Mutational analysis of a helical minibinder against a YkgJ family protein

The target was a YkgJ family cysteine cluster protein, or possibly one domain of it, from Candidatus Methanosuratincola.

Target sequence: MAELKFLTHSTKFKCMRCTRCCSLDVMLSSMEIRRLGASADRGWRTTKKSFRGGRLVCSLLDGDACTIYKERPMLCRVFPFIAIPESEFLETGFQVDPEAIRVSAPDNETYVIIYDTECPGIGEGDPPDPKELLDLTIRHLREMSETEPAGK

The 74-residue binder began as: NLKELLKEFVATFKELSEKVKKEGNKPTKEQKKLVKENKKLKKKIEKEKRYMSYFGFQIFEATARQFDSLARSQ

Here is the predicted structure of the unmutated complex.
Amino acid sequence: MAELKFLTHSTKFKCMRCTRCCSLDVMLSSMEIRRLGASADRGWRTTKKSFRGGRLVCSLLDGDACTIYKERPMLCRVFPFIAIPESEFLETGFQVDPEAIRVSAPDNETYVIIYDTECPGIGEGDPPDPKELLDLTIRHLREMSETEPAGK
Amino acid sequence: NLKELLKEFVATFKELSEKVKKEGNKPTKEQKKLVKENKKLKKKIEKEKRYMSYFGFQIFEATARQFDSLARSQ
């Protein structure tokens, strides 16, 4: 069925470092923009891309390796997973898989987690921790809402 | 408005997905029409997506990737 895929208890993942996701738009917090400096696109608030091997990919990619892998932006660290409130999905007209893991957050929302089926790490390794993915999402949301310090 | 455009994009994608599920991913007249409509909606949203809410952006990006995969294989 051609539809979004949800994290379930049977889902496994391990980053295979294939760099396929390095071509995607990665929304950055203000802190991440400051940290990345010239490697961030301040106008679009995403990682800056450069043309390599016939494709636009993250400028921090060196050959087949991310030069900041252990310190990646939060959205890169959770990829291929994205935690979204179930209410936001239903509002846009999607149905949620009955087997989807639901995670409650302190903001009184119940989250579901979708994933990109084209990530080769899906099906590898171990089940991801849904609470860890949600905690990173909540932290990212908080950092997105903070204003930049004066003097930026 | 971007929320209504997103709902329309999602609805059109779901209609295409249902046809593909029933008929296979084929360049029929009906599937081509839905692909064309979805491409137009995608372009409209792309022009404005820096103004989307965070969750709207994530839903759009996830749906667009699935749509691109379907359209590419047709």

The target's site combined strand residues (including Ile82, Ile84 and Ile114), helical residues (Glu88, Thr92, His140, Leu141) and loops bearing nonpolar (Leu4, Met27, Trp44, Phe94) and acidic side chains (Asp25, Asp116, Glu118). The binder's third helix made most of the contacts, flanked by the first and second. Each variant was compared with the parent, the best design up to that point, and all mutations were in the binder. Every structure and effect came from computational prediction, and none was confirmed by experiment.

1. The variant p.Lys3Arg/p.Val10Thr/p.Arg65Phe was predicted to be strongly deleterious. In helix 1, Arg3 preserved the salt bridge to the target's Glu91, and Thr10 still met its Phe94. In helix 3, Phe65 gave up a salt bridge to the target's Asp116 and lay against that residue, Arg20, Leu24 and Glu118. An aromatic ring may have suited these charged surroundings poorly, although its effect was not isolated.

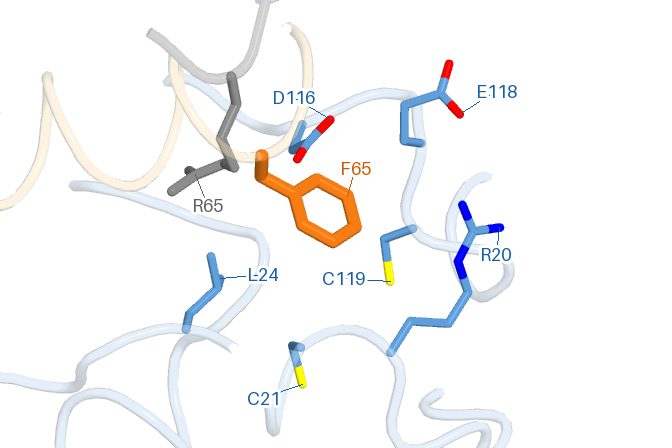
The mutation p.Arg65Phe near the target's Arg20, Leu24, Asp116 and Glu118, with the old side chain gray, the new one orange and target residues blue. Only one of the repeated predictions is pictured each time, with dashes for its possible hydrogen bonds; some don't hold up in repeat predictions, and the text doesn't count them.

2. For p.Arg50Gly, the prediction was strongly deleterious. Arg50, in helix 2, had rested against the target's Trp44, whereas glycine made no stable contact. The binder's Ile59 and Thr63 also left the target's Phe94, suggesting that removing this side chain, or loosening the helix with glycine, disturbed the wider fit.

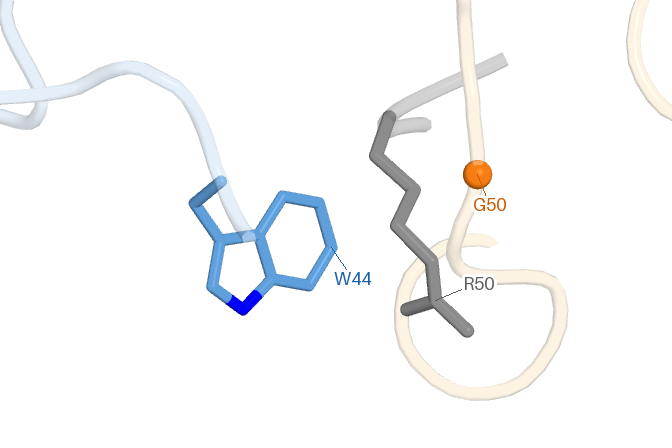
The mutation p.Arg50Gly beside the target's Trp44.

3. The helix 3 combination p.Phe57Tyr/p.Ile59Leu/p.Arg65Tyr was predicted to be markedly deleterious. Tyr57 added a hydrogen bond to the backbone of the target's Asp25. However, Leu59 no longer reached the target's Phe89 and Phe94, and Tyr65 could not form the salt bridge to its Asp116. Either loss could have outweighed the new bond.

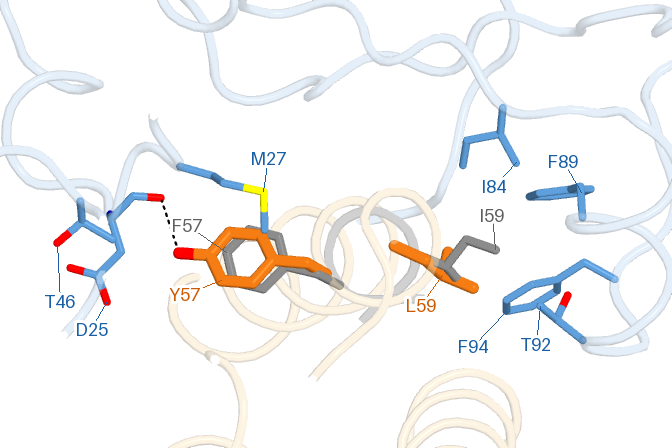
The mutations p.Ile59Leu and p.Phe57Tyr with the target's Asp25, Met27, Ile84, Phe89, Thr92 and Phe94.

4. A deleterious effect was predicted for p.Lys21Arg/p.Glu46Gly/p.Thr63Ile. Arg21 reached the target's Met1, and Ile63 added its Leu4 to an existing contact with Phe94, but the binder's Ile59 lost Phe94. Position 46 only grazed the target's Trp44 before and after, so any cost of glycine there may have come from destabilizing helix 2.

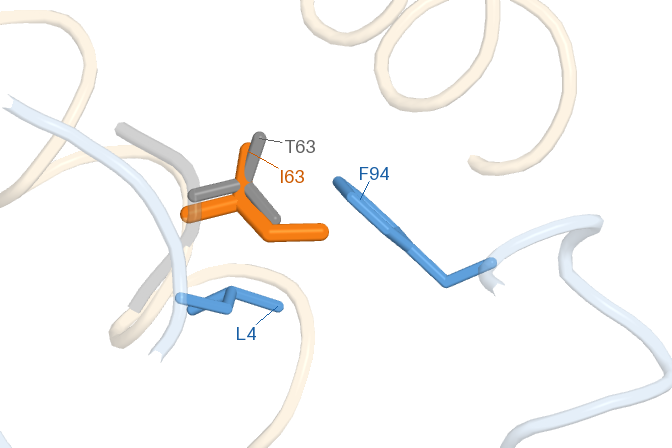
The mutation p.Thr63Ile with the target's Leu4 and Phe94.

5. The mutation p.Lys7Pro was predicted to be severely deleterious. Contact between position 7 and the target's Glu91 disappeared, as did the salt bridge from the binder's Lys3 to that glutamate. Proline cannot donate a backbone hydrogen bond and probably distorted helix 1.

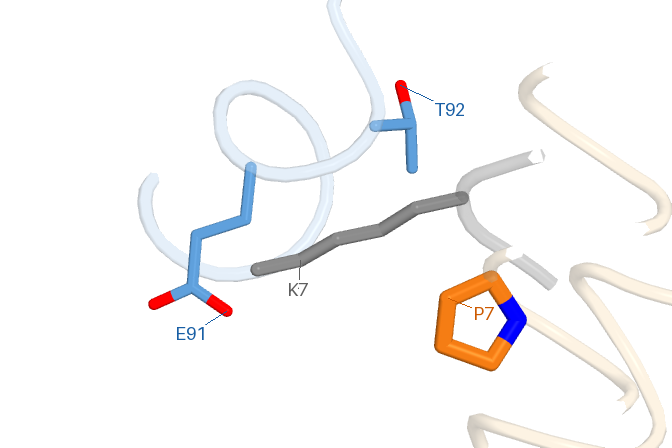
The mutation p.Lys7Pro near the target's Glu91 and Thr92.

6. Further along helix 1, p.Lys14Ile was predicted to be neutral and was not retained. Isoleucine maintained contact with the target's Phe94 but gave up the hydrogen bond to the backbone of its Gly93. That bond was apparently dispensable, or offset by new contacts elsewhere.

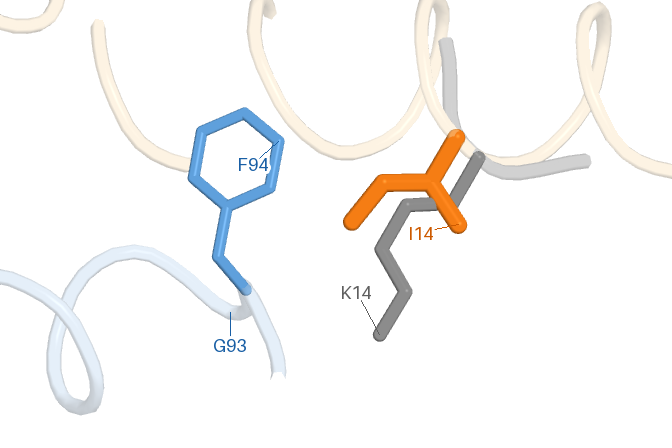
The mutation p.Lys14Ile with the target's Gly93 and Phe94.

7. The variant p.Val10Thr/p.Lys14Tyr/p.Phe55Met was predicted to be strongly deleterious, and its placement on the target was too uncertain to interpret. In the parent, Val10 and Lys14 had touched the target's Phe94, while Phe55 sat among its Ile84, Pro85, Glu88, Tyr111 and Leu141. Flexible methionine may have filled that largely nonpolar pocket poorly, but the other mutations could also have contributed.

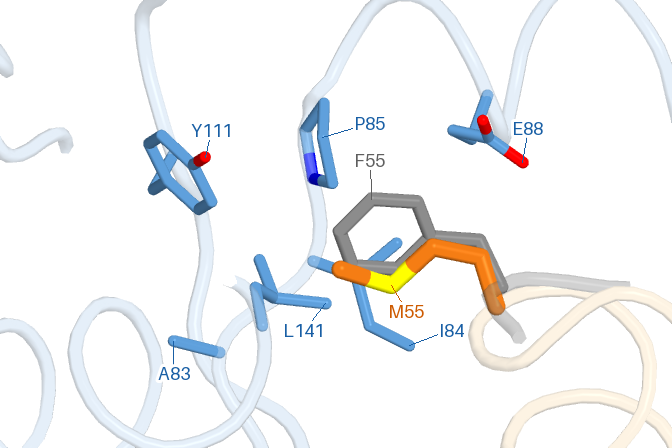
The mutation p.Phe55Met among the target's Ala83, Ile84, Pro85, Glu88, Tyr111 and Leu141.

8. With p.Ala64Ser, the predicted effect was neutral, and the parent stood. Neither residue at this helix 3 position made stable contact with the target, which probably explained why the added hydroxyl mattered little.

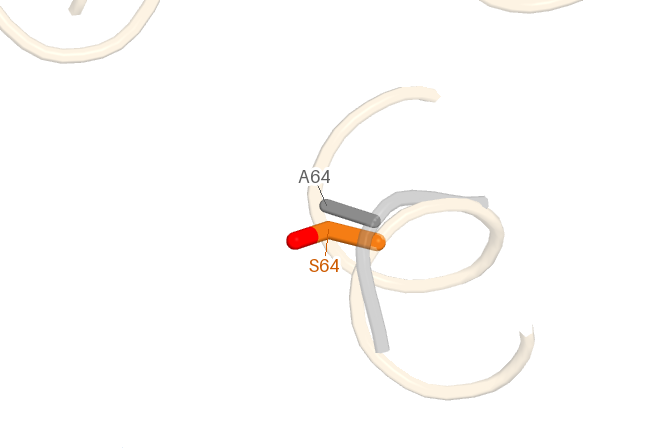
The mutation p.Ala64Ser, with no target residue close enough to be drawn.

9. The mutation p.Gln58Trp was predicted to be strongly deleterious. Tryptophan preserved this helix 3 position's contact with the target's Ile82 and also reached its Leu75. The contacts did not explain the decline, though the bulky ring may have been difficult to accommodate.

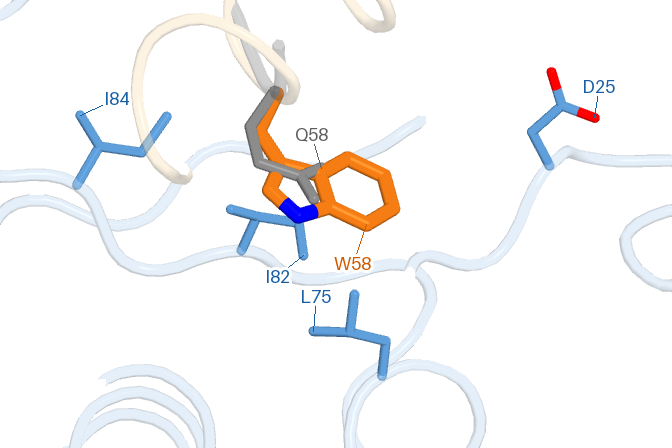
The mutation p.Gln58Trp with the target's Asp25, Leu75, Ile82 and Ile84.

10. A neutral prediction for p.Lys7Gln left the parent in place. Where lysine had leaned against the target's Glu91, glutamine hydrogen-bonded to its backbone. The earlier proline result therefore seemed to reflect helix geometry more than a need for positive charge.

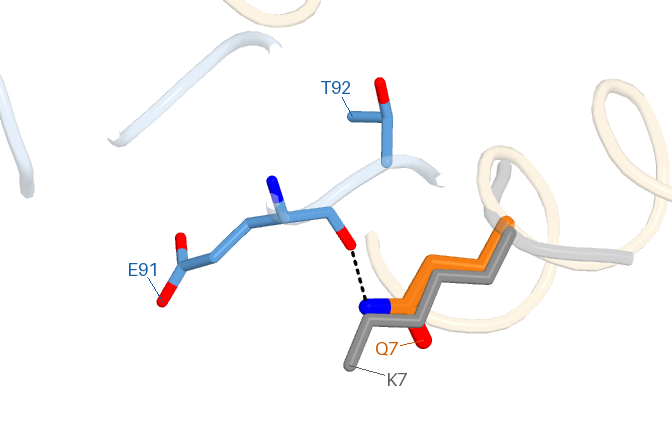
The mutation p.Lys7Gln near the target's Glu91 and Thr92.

11. The variant p.Lys14Ile/p.Lys44Glu/p.Phe57Trp was predicted to be beneficial and became the parent. Ile14 again met the target's Phe94, Glu44 made no stable contact, and Trp57 set a larger ring against the target's Met27. The binder's Tyr54 left the target's Leu75, gaining Met144 and a hydrogen bond to His140. Since p.Lys14Ile alone had been neutral, Trp57 was a plausible source of the gain, but Glu44 or a joint effect could not be excluded.

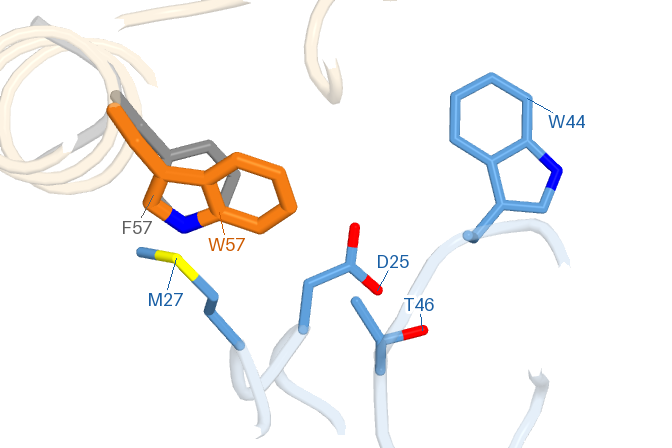
The mutation p.Phe57Trp with the target's Asp25, Met27, Trp44 and Thr46.

12. For p.Phe9Ala, a severely deleterious effect was predicted, with no reliable model of the complex. Phe9, in helix 1, had made no stable contact with the target. Its ring may instead have supported the binder's own fold, holding the interface helices in position.

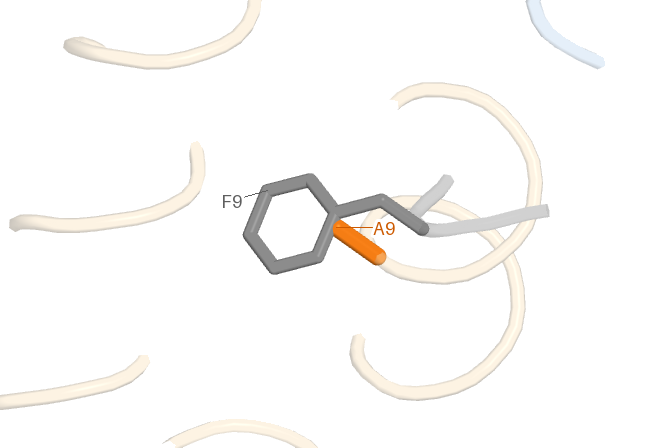
The mutation p.Phe9Ala, with no target residue near enough to be shown.

13. The combination p.Tyr54Met/p.Glu61Lys/p.Leu70Gln was predicted to be strongly deleterious, and the binder could not be placed with confidence. In the parent's helix 3, Tyr54 had engaged the target's Met27, His140, Leu141 and Met144, and Leu70 its Ala2. Glu61 had lain near the target's like-charged Asp25, so lysine might have seemed a better partner, but the individual effects could not be separated.

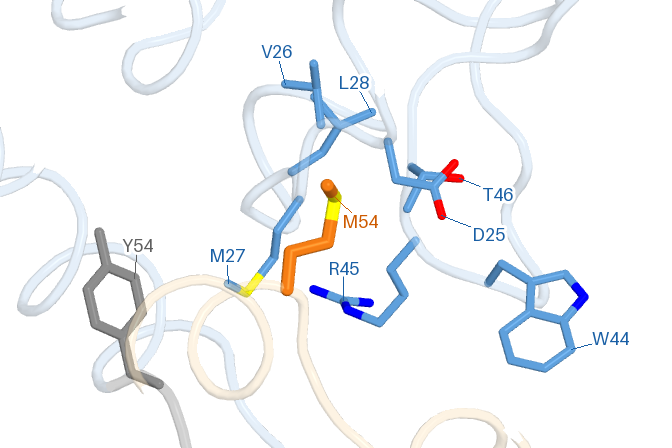
The mutation p.Tyr54Met, laid onto the parent's pose, near the target's Asp25, Met27, Leu28 and Trp44.

14. The mutation p.Tyr54Val was predicted to be neutral and was not carried forward. Valine still touched the target's Met27, His140 and Leu141, but lost Met144 and the hydrogen bond. The binder's Trp57 gained a hydrogen bond to the backbone of the target's Asp25, perhaps compensating. Loss of the tyrosine alone was thus unlikely to explain the preceding result.

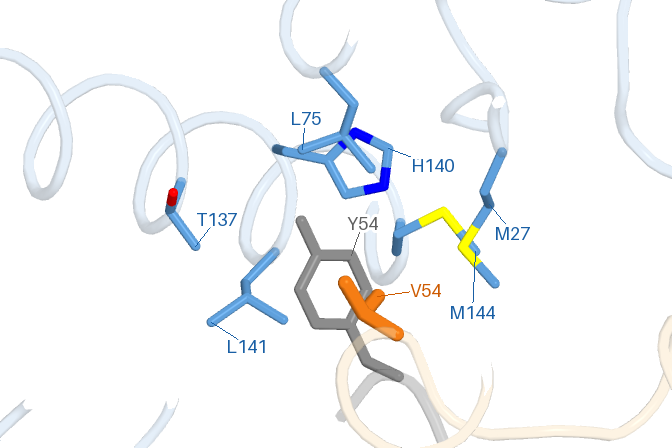
The mutation p.Tyr54Val with the target's Met27, Leu75, Thr137, His140, Leu141 and Met144.

15. In helix 3, p.Gln66Met was predicted to be markedly deleterious. Glutamine had hydrogen-bonded to the backbone of the target's Glu3, whereas methionine only lay against Glu3 and Leu4. The salt bridge from the binder's Lys21 to that glutamate also broke. A polar side chain appeared better suited to this stretch of loop.

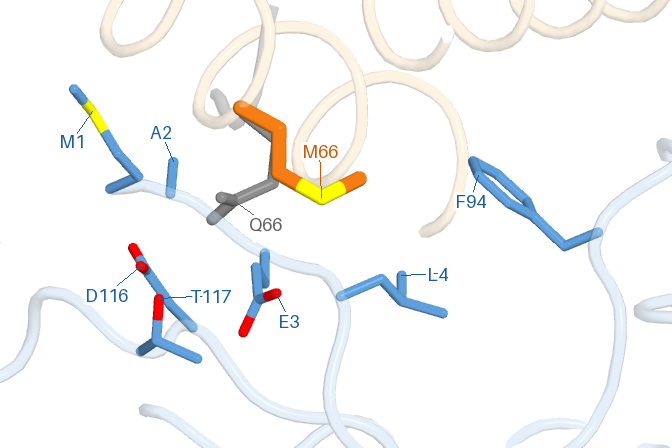
The mutation p.Gln66Met with the target's Glu3, Leu4, Phe94, Asp116 and Thr117.

16. A beneficial effect was predicted for p.Ala62Leu, which became the parent. From helix 3, alanine had only brushed the target's Leu4 and Ile114. Leucine engaged both and extended to the target's Ile82, Tyr115 and Asp116. It probably filled a mostly hydrophobic hollow that the methyl group had left open.

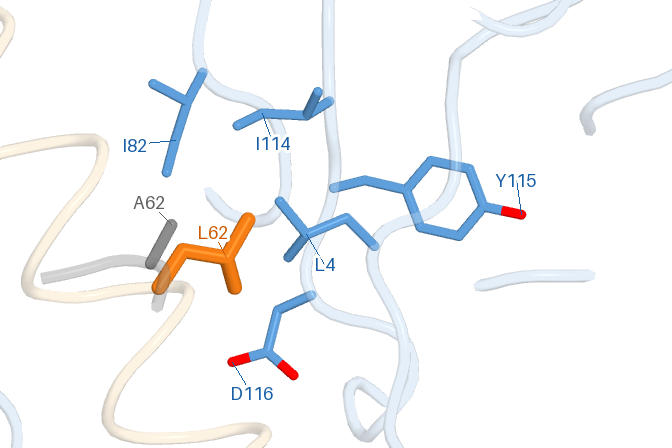
The mutation p.Ala62Leu among the target's Leu4, Ile82, Ile114, Tyr115 and Asp116.

17. The variant p.Phe13Ser/p.Lys21Phe/p.Arg65Gly was predicted to be deleterious. Ser13 lost the phenylalanine's contacts with the target's Glu3 and Phe94. Phe21 and Gly65 abolished salt bridges to the target's Glu3 and Asp116, respectively. Each mutation removed an interaction, so none could be singled out.

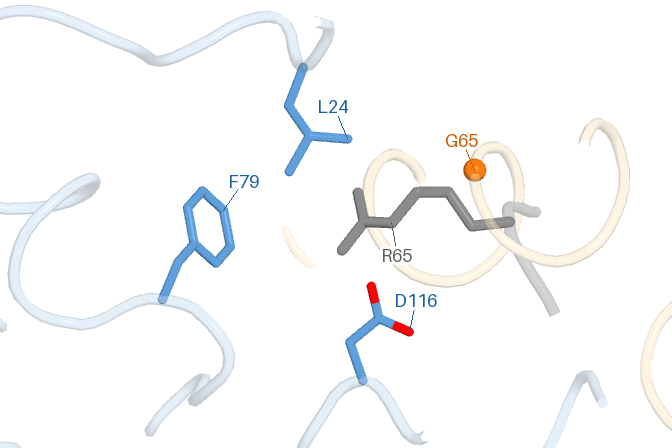
The mutation p.Arg65Gly with the target's Leu24, Phe79 and Asp116.

The best design overall was variant 16, carrying p.Lys14Ile/p.Lys44Glu/p.Phe57Trp/p.Ala62Leu. It had a confidently modelled interface and was predicted to improve on the starting binder.

Final sequence: NLKELLKEFVATFIELSEKVKKEGNKPTKEQKKLVKENKKLKKEIEKEKRYMSYFGWQIFELTARQFDSLARSQ

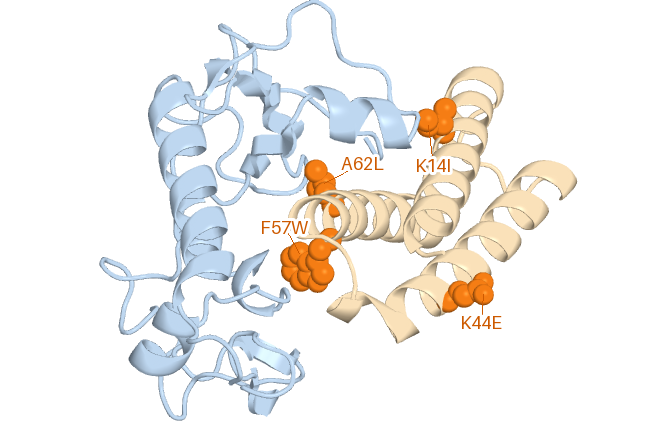
The final complex, with the target pale blue, the binder pale orange and side chains that differ from the start as orange spheres.

The predictions favored a largely nonpolar face on the binder's helix 3. Leucine at position 62, facing the target's Leu4, Ile82 and Ile114, was the only isolated gain. Phe55 and Ile59 flanked the target's Ile84, and Trp57 covered its Met27, although these binder residues were never varied alone. Position 54 accepted tyrosine or valine. From helix 1, Val10, Phe13 and Ile14 gathered around the target's Phe94.

Around this core, the predictions favored keeping the binder's Gln66 for hydrogen bonding and Arg50 against the target's Trp44. They also supported Arg65 opposite the target's Asp116, since every variant replacing it was deleterious, albeit always alongside other mutations. They disfavored proline at binder position 7, glycine at 50, tryptophan at 58, methionine at 66, and trimming Phe9 to alanine, even though that residue made no stable contact with the target.